Student: Which surface does this minibinder cover on its target, a flavodoxin-like domain-containing protein from Megasphaera?

Target: MKALVLYSSETGRTKKLAEAVLSVLPANTDFLPMEEAPESFDDYDIVFAGIWFLNLKLDEKSRSLLPRLKAKKVALFATMHRDLFSDDISKNLRQAVELLPEGVWVAGTHVVYVDESMAEIPLGVDELLDTETVKNFAENTYSRIENNPAA

Starting binder: SAEAERERRLAEIRARFRERFPTEEAKREYGERVARDPGLFEEPPEVILQVRERGRVSLSIYPAPGSKPRRRR

Predicted starting complex, target first:
């Protein structure tokens, strides 16, 4: 099985999540920012795409990439700000998934919440950003695909 | 100081979280609602909502074991 990890990042937070995802995947997994994404995803069995939302809006790089992310399977992992206590998480996830091309299988979604007020404190991204759960998500997603190849 | 400001903001986050999710039932109900709304899966998905120290919250949604994936239209 061949995997690709893509990420959209402005402050480094989503990239840190993407690095955590990469750390639990096979050594031959490719790791790229979205602006360096290949034109074709046919060589990959699964693409993990790291995205982020601010004020209920998907980031611009993801908005540009997701409509052309024609892959067999896609797993989304995201950071969200200010919306930690909102009932709008499903709207954000729908916004992203609805951009994906026809035929893409959504293998899973993962959201890590970050309160925007924390952005001004000089804290390590790992301390604010829970990378343990996204590793579990990546392991679970990969293993579910590997154990169920008919999917 | 930067550390004192951090602790104050973390305390605020914890308080807002306790207000929003006062019980394990509230957390479960929220996760179930979020899992249903995207409409990504034909059967109820597996939902993992984790609340960790310092206001760290994550939500994972997977296809149910043995279910067929829904193609995105």
């Amino acid at each position: 099985m061949k995997a690709l990890v893509l990420y959209s990042s402005e402050t480094g937070r989503t990239k840190k999540l993407a690095e955590a995802v990469l750390s639990v995947l096979p050594a031959n997994t490719d790791f790229l920012p979205m602006e360096e994404a290949p034109e074709s995803f046919d060589d990959y069995d699964i693409v993990f795409a790291g995205i982020w939302f601010l004020n209920l809006k998907l980031d611009e790089k993801s908005r540009s990439l997701l409509p052309r992310l024609k892959a067999k399977k896609v797993a989304l992992f995201a950071t969200m700000h200010r919306d930690l206590f909102s009932d709008d998480i499903s709207k954000n996830l729908r916004q992203a998934v609805e951009l994906l091309p026809e035929g893409v299988w959504v293998a899973g979604t993962h959201v890590v919440y970050v309160d925007e007020s924390m952005a001004e404190i000089p804290l390590g991204v790992d301390e604010l950003l829970d990378t343990e759960t996204v590793k579990n998500f990546a392991e679970n997603t990969y293993s579910r695909i590997e154990n169920n190849p008919a999917a | 100081s930067a550390e004192a400001e951090r602790e104050r903001r973390l305390a605020e986050i914890r308080a807002r979280f306790r207000e929003r999710f006062p019980t394990e039932e509230a957390k479960r109900e929220y996760g179930e609602r979020v899992a249903r709304d995207p409409g990504l899966f034909e059967e109820p998905p597996e939902v993992i909502l984790q609340v960790r120290e310092r206001g760290r919250v994550s939500l994972s949604i997977y296809p149910a074991p043995g279910s067929k994936p829904r193609r995105r239209r």

Tutor: It pairs its second strand with the target strand from Thr109 to Tyr113 and covers the neighbouring helices and loops. However plausible, all structures and binding effects here are computed, not measured. Each mutant is compared with the parent sequence, the best design so far.

Student: Before I order the binder with Arg73 to Glu, does that change hurt binding?

Tutor: No, it's predicted to be essentially neutral. This tail arginine only grazes target Glu102, and glutamate finds no lasting partner.

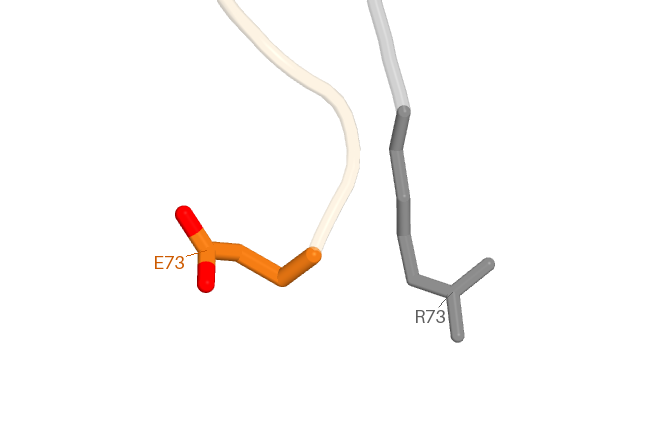
Arg73 (gray) to Glu (orange), with no target residue (blue in other close-ups) near enough to draw. Each close-up shows one of several predicted models, with close polar atoms joined by dashes; the description keeps to bonds found in a majority of the models.

Student: In the model, does Tyr62 to Asp tighten or loosen the complex?

Tutor: It loosens it greatly. On the second strand, tyrosine lies against target Phe137, Asn140 and Arg144, hydrogen-bonding to Asn140. The mutant cannot be placed reliably, but a short, charged aspartate probably cannot replace that aromatic surface.

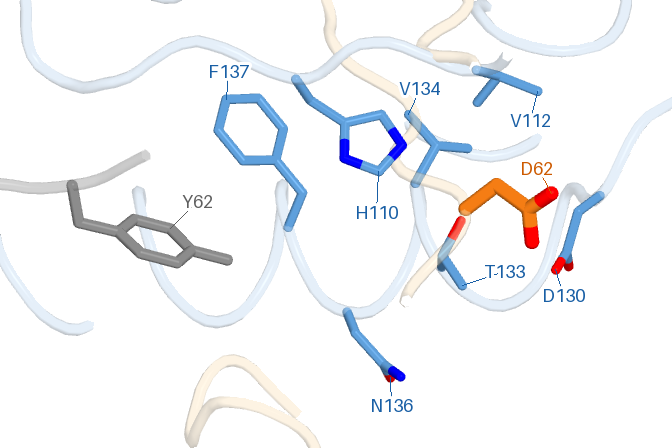
Tyr62 to Asp, overlaid on the parent pose near target Asn136 and Phe137.

Student: Relative to the parent sequence, is Tyr30 to Ile with Ser58 to Gln tighter or looser?

Tutor: Looser in the prediction, with no dependable pose. Binder Tyr30, on the second helix, touches target Ile89, while the strand's Ser58 hydrogen-bonds to target Thr133. Glutamine may be too long there, but either change could be responsible.

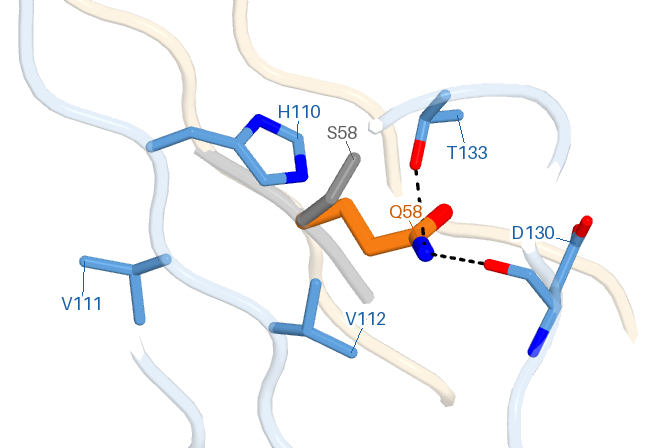
Ser58 to Gln near target His110, Val112 and Thr133.

Student: In which direction do Ile13 to His and Ser60 to Leu push binding?

Tutor: Sharply downward in the model, leaving the pose uncertain. The first-helix isoleucine rests against target Asp115 and Met118; the strand serine hydrogen-bonds to target His110. Histidine adds polarity and leucine removes a hydroxyl, so both are suspects.

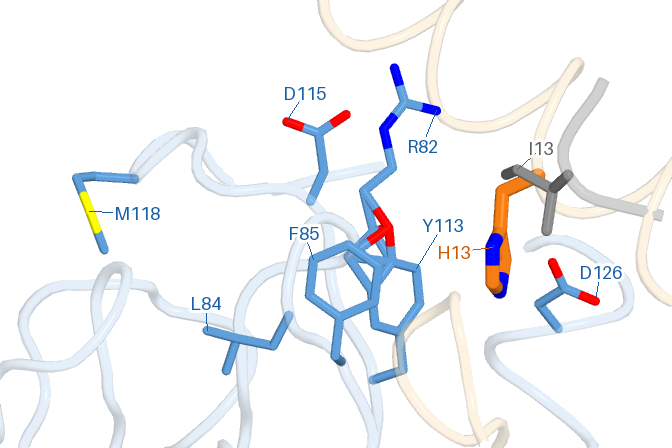
Ile13 to His near target Phe85, Asp115 and Met118.

Student: Would Arg9 to Thr hurt binding?

Tutor: No, predicted binding holds. This first-helix arginine bonds to the target's Ser117 backbone and pairs with its Glu120. Threonine keeps neither contact, suggesting both are dispensable.

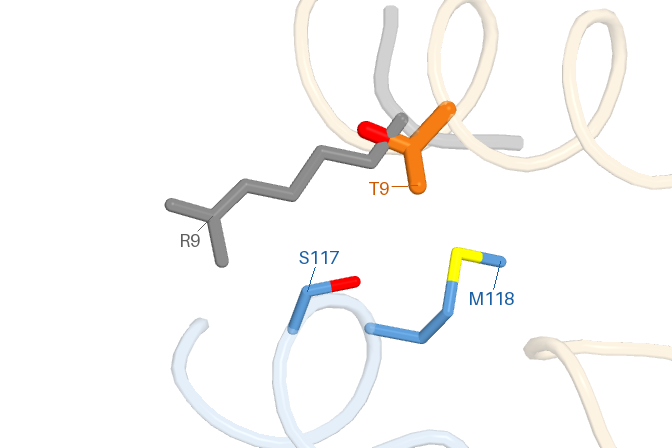
Arg9 to Thr beside target Ser117 and Met118.

Student: Does Arg16 to Val with Ser60 to Leu tighten or loosen the modelled complex?

Tutor: It loosens it greatly, and no reliable pose emerges. On the first helix, Arg16 meets target Phe85 and forms a salt bridge with target Asp115, which valine cannot do. Both Leu60 mutants fare badly, casting suspicion on losing serine's bond to target His110, though neither isolates it.

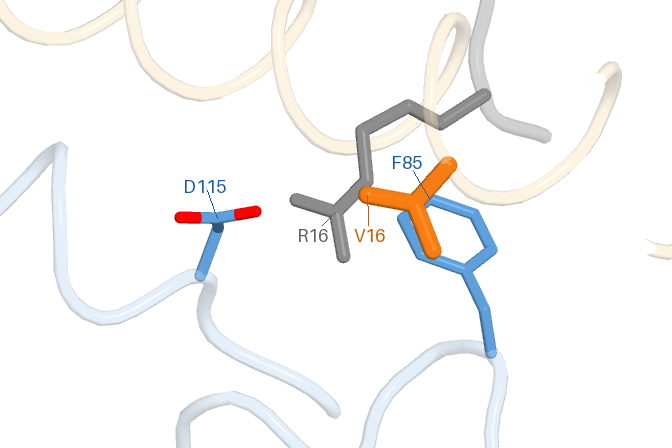
Arg16 to Val, overlaid on the parent pose beside target Phe85 and Asp115.

Student: Is the mutant with Tyr30 to Leu and Arg56 to Val tighter or looser?

Tutor: Neither; predicted affinity roughly matches the parent sequence. Position 30 trades target Ile89 for Phe85. On the second strand, valine keeps arginine's contact with target Asp130 but loses its hydrogen bond to the target's Glu127 backbone.

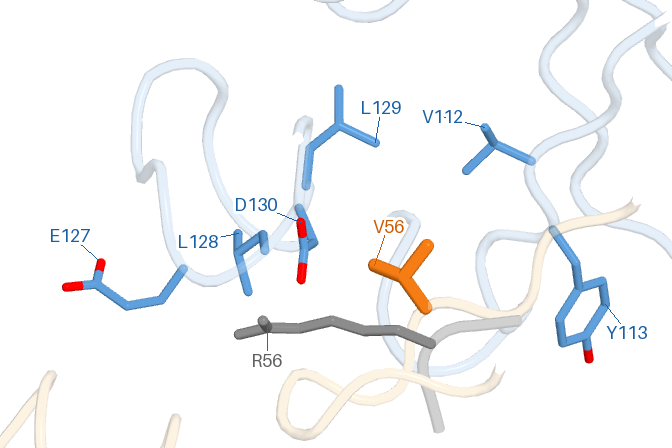
Arg56 to Val near target Glu127, Leu128 and Asp130.

Student: Which way does Arg72 to Met push binding?

Tutor: Nowhere much, by the prediction. The tail arginine skims target Glu102 and Gly103, whereas methionine settles against target Glu98, Leu100, Pro101 and Glu102. Extra contacts need not bring a gain.

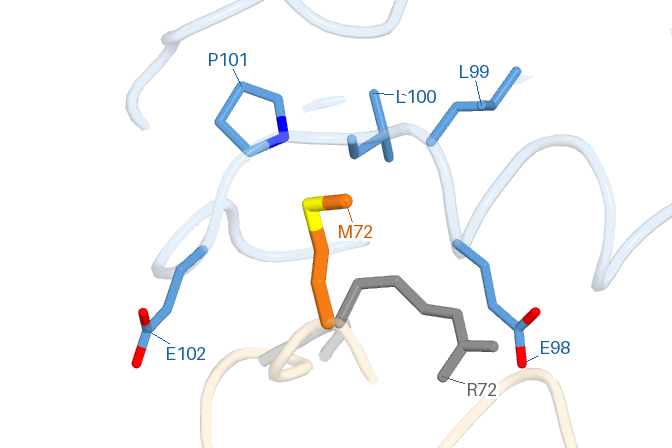
Arg72 to Met beside target Glu98 through Glu102.

Student: Before Asp37 to Ser goes on the order sheet, does it hurt binding?

Tutor: No, it's computed as about neutral. This second-helix aspartate hydrogen-bonds to target Ser90 and pairs with target Arg94; serine hardly reaches either. Perhaps those polar bonds only repay the cost of shedding water.

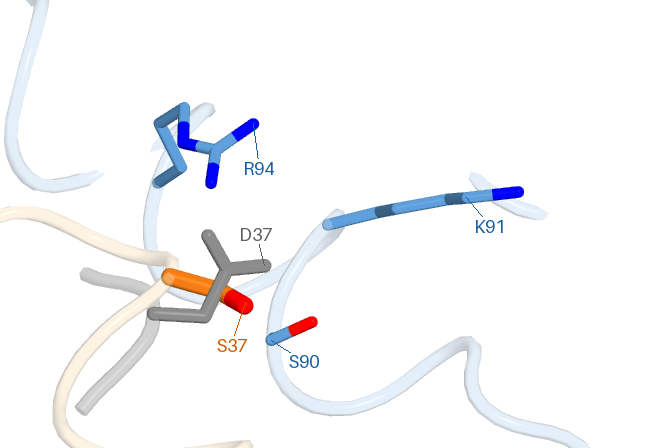
Asp37 to Ser near target Ser90 and Arg94.

Student: Does Asp37 to Trp tighten or loosen the complex?

Tutor: Neither, in the model. Tryptophan leans on target Arg94 in place of aspartate's polar bonds, so this position seems tolerant of very different sizes.

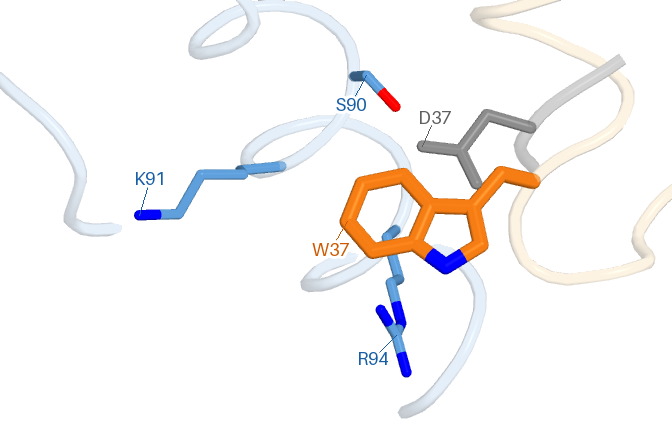
Asp37 to Trp near target Ser90 and Arg94.

Student: Is Arg56 to Val alone tighter or looser than the parent sequence?

Tutor: Tighter, as predicted binding goes, so it replaces the start as the parent sequence. Valine gives up the bond to target Glu127 but still touches target Asp130, and binder Arg54 gains contact with target Leu128. Branching near the backbone suits strands, which may explain the gain. Leu30 apparently cancels this benefit in the earlier pair.

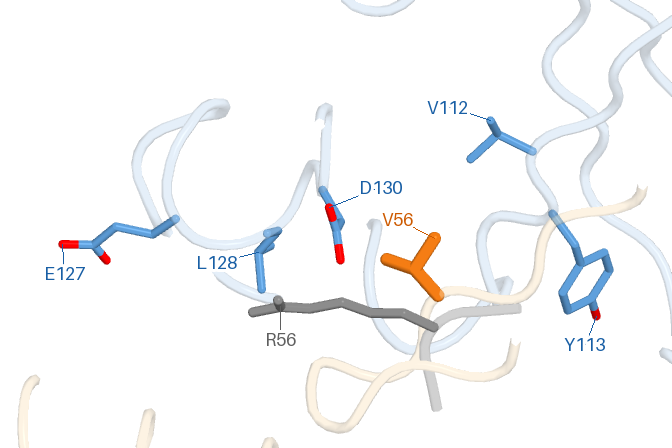
Arg56 to Val among target Val112, Leu128 and Asp130.

Student: In which direction do Pro38 to Ala and Ser58 to Thr push binding?

Tutor: Strongly upward in the model, and both carry forward. The second-helix proline only brushes target Ser90 and Arg94; alanine nestles against both and against target Leu93. Threonine loses serine's hydrogen bond but adds target His110 to its contacts with Val112 and Thr133. Alanine suits helices and threonine suits strands, so either or both may contribute.

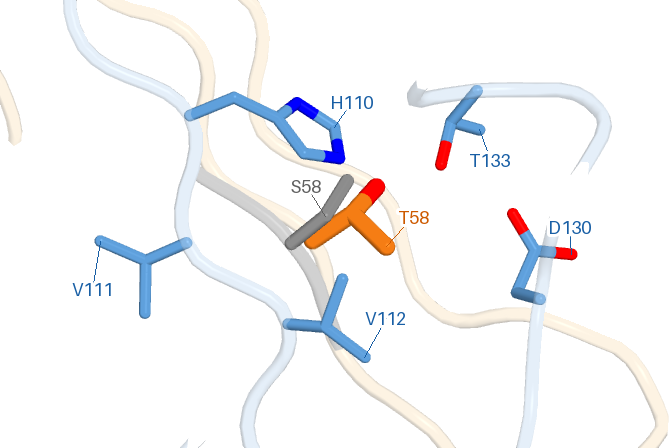
Ser58 to Thr near target His110, Val112 and Thr133.

Student: Would ordering Glu5 to Leu with Arg9 to Gly cost me binding?

Tutor: No, little difference is expected. In the first helix, both original residues touch target Ile121, and the arginine also reaches target Ser117 and Glu120. Their replacements scarcely meet the target, again suggesting this end matters little.

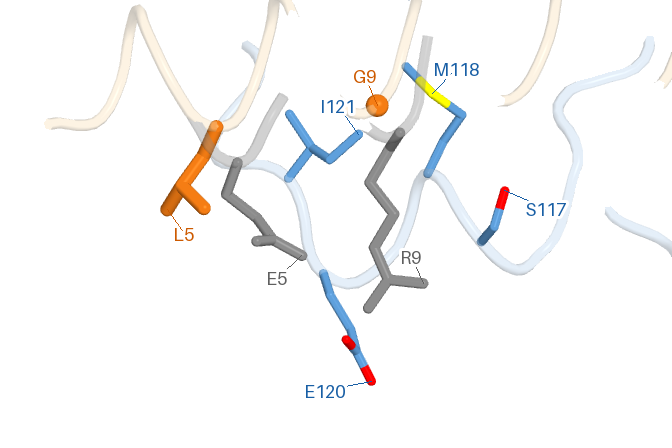
Glu5 to Leu and Arg9 to Gly near target Met118, Glu120 and Ile121.

Student: Do Leu10 to Ala and Ile61 to Leu tighten or loosen the modelled complex?

Tutor: They tighten it, and both join the parent sequence. Alanine, in the first helix, gives up most of leucine's contact with target Met118, while strand position 61 keeps its backbone hydrogen bond to target Thr109. These contacts don't explain the gain.

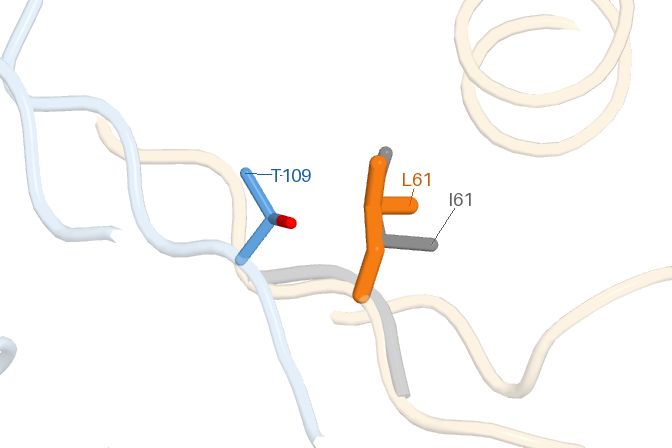
Ile61 to Leu beside target Thr109.

Student: Is the Arg73 to Gln mutant tighter or looser?

Tutor: Neither; computed affinity stays about level. Like glutamate, glutamine loses only a glancing touch on target Glu102.

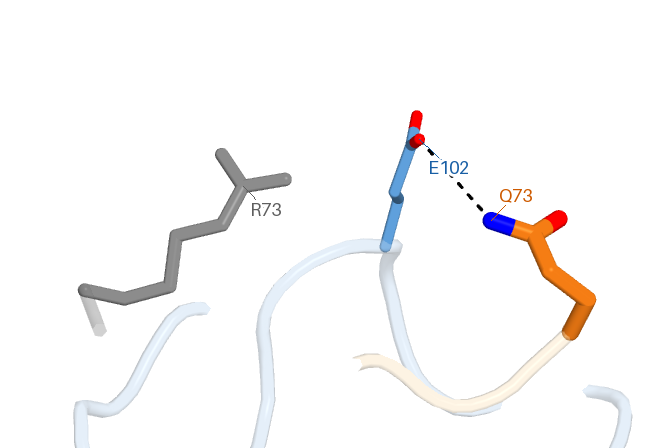
Arg73 to Gln near target Glu102.

Student: Which way do Val34 to Leu and Arg52 to Tyr push binding?

Tutor: Downward in the prediction. Second-helix position 34 touches target Ile89 and Ser90 either way. On the first strand, tyrosine retains contact with target Thr133 but loses arginine's salt bridges to target Asp130 and Glu132. The missing charge is a plausible cause, though the larger leucine could contribute.

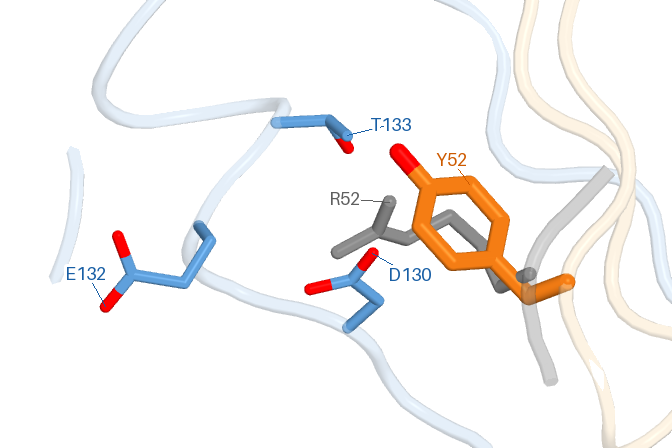
Arg52 to Tyr near target Asp130, Glu132 and Thr133.

Student: Which design ranks highest overall?

Tutor: The one combining Leu10 to Ala, Pro38 to Ala, Arg56 to Val, Ser58 to Thr and Ile61 to Leu, predicted to bind far better than the start: SAEAERERRAAEIRARFRERFPTEEAKREYGERVARDAGLFEEPPEVILQVRERGVVTLSLYPAPGSKPRRRR

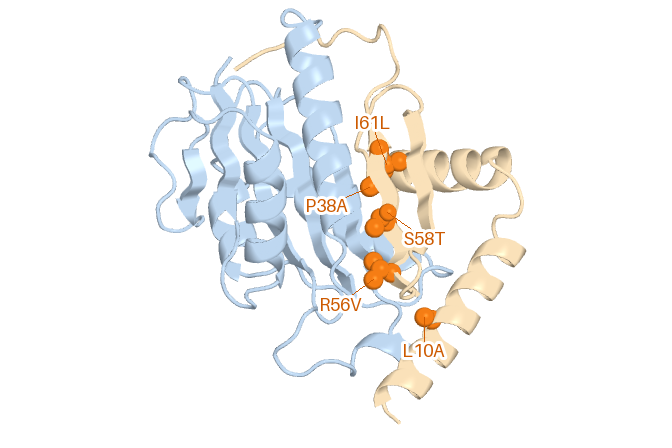
The final complex, with the target pale blue, the binder pale orange and changed side chains as orange spheres.

Student: What does this target want from a binder?

Tutor: The predictions favor a strand whose positions 57, 59 and 61 pair through the backbone with target Tyr113, Val111 and Thr109. Along it, they favor valine at 56, tyrosine at 62 against target Phe137, and probably compact hydroxyl side chains at 58 and 60, near target His110.

Around that strand, they appear to favor a small alanine at 38 against target Ser90 and Leu93, and a positive charge at 52 facing target Asp130 and Glu132. The evidence for 38, 52, 58 and 60 comes only from paired changes, as does that for binder Ala10 and Leu61. Binder positions 5, 9, 37, 72 and 73 tolerate the replacements tried. The predictions argue against aspartate at 62 and, less directly, against leucine at 60 or 30, glutamine at 58 and losing the charge at 52.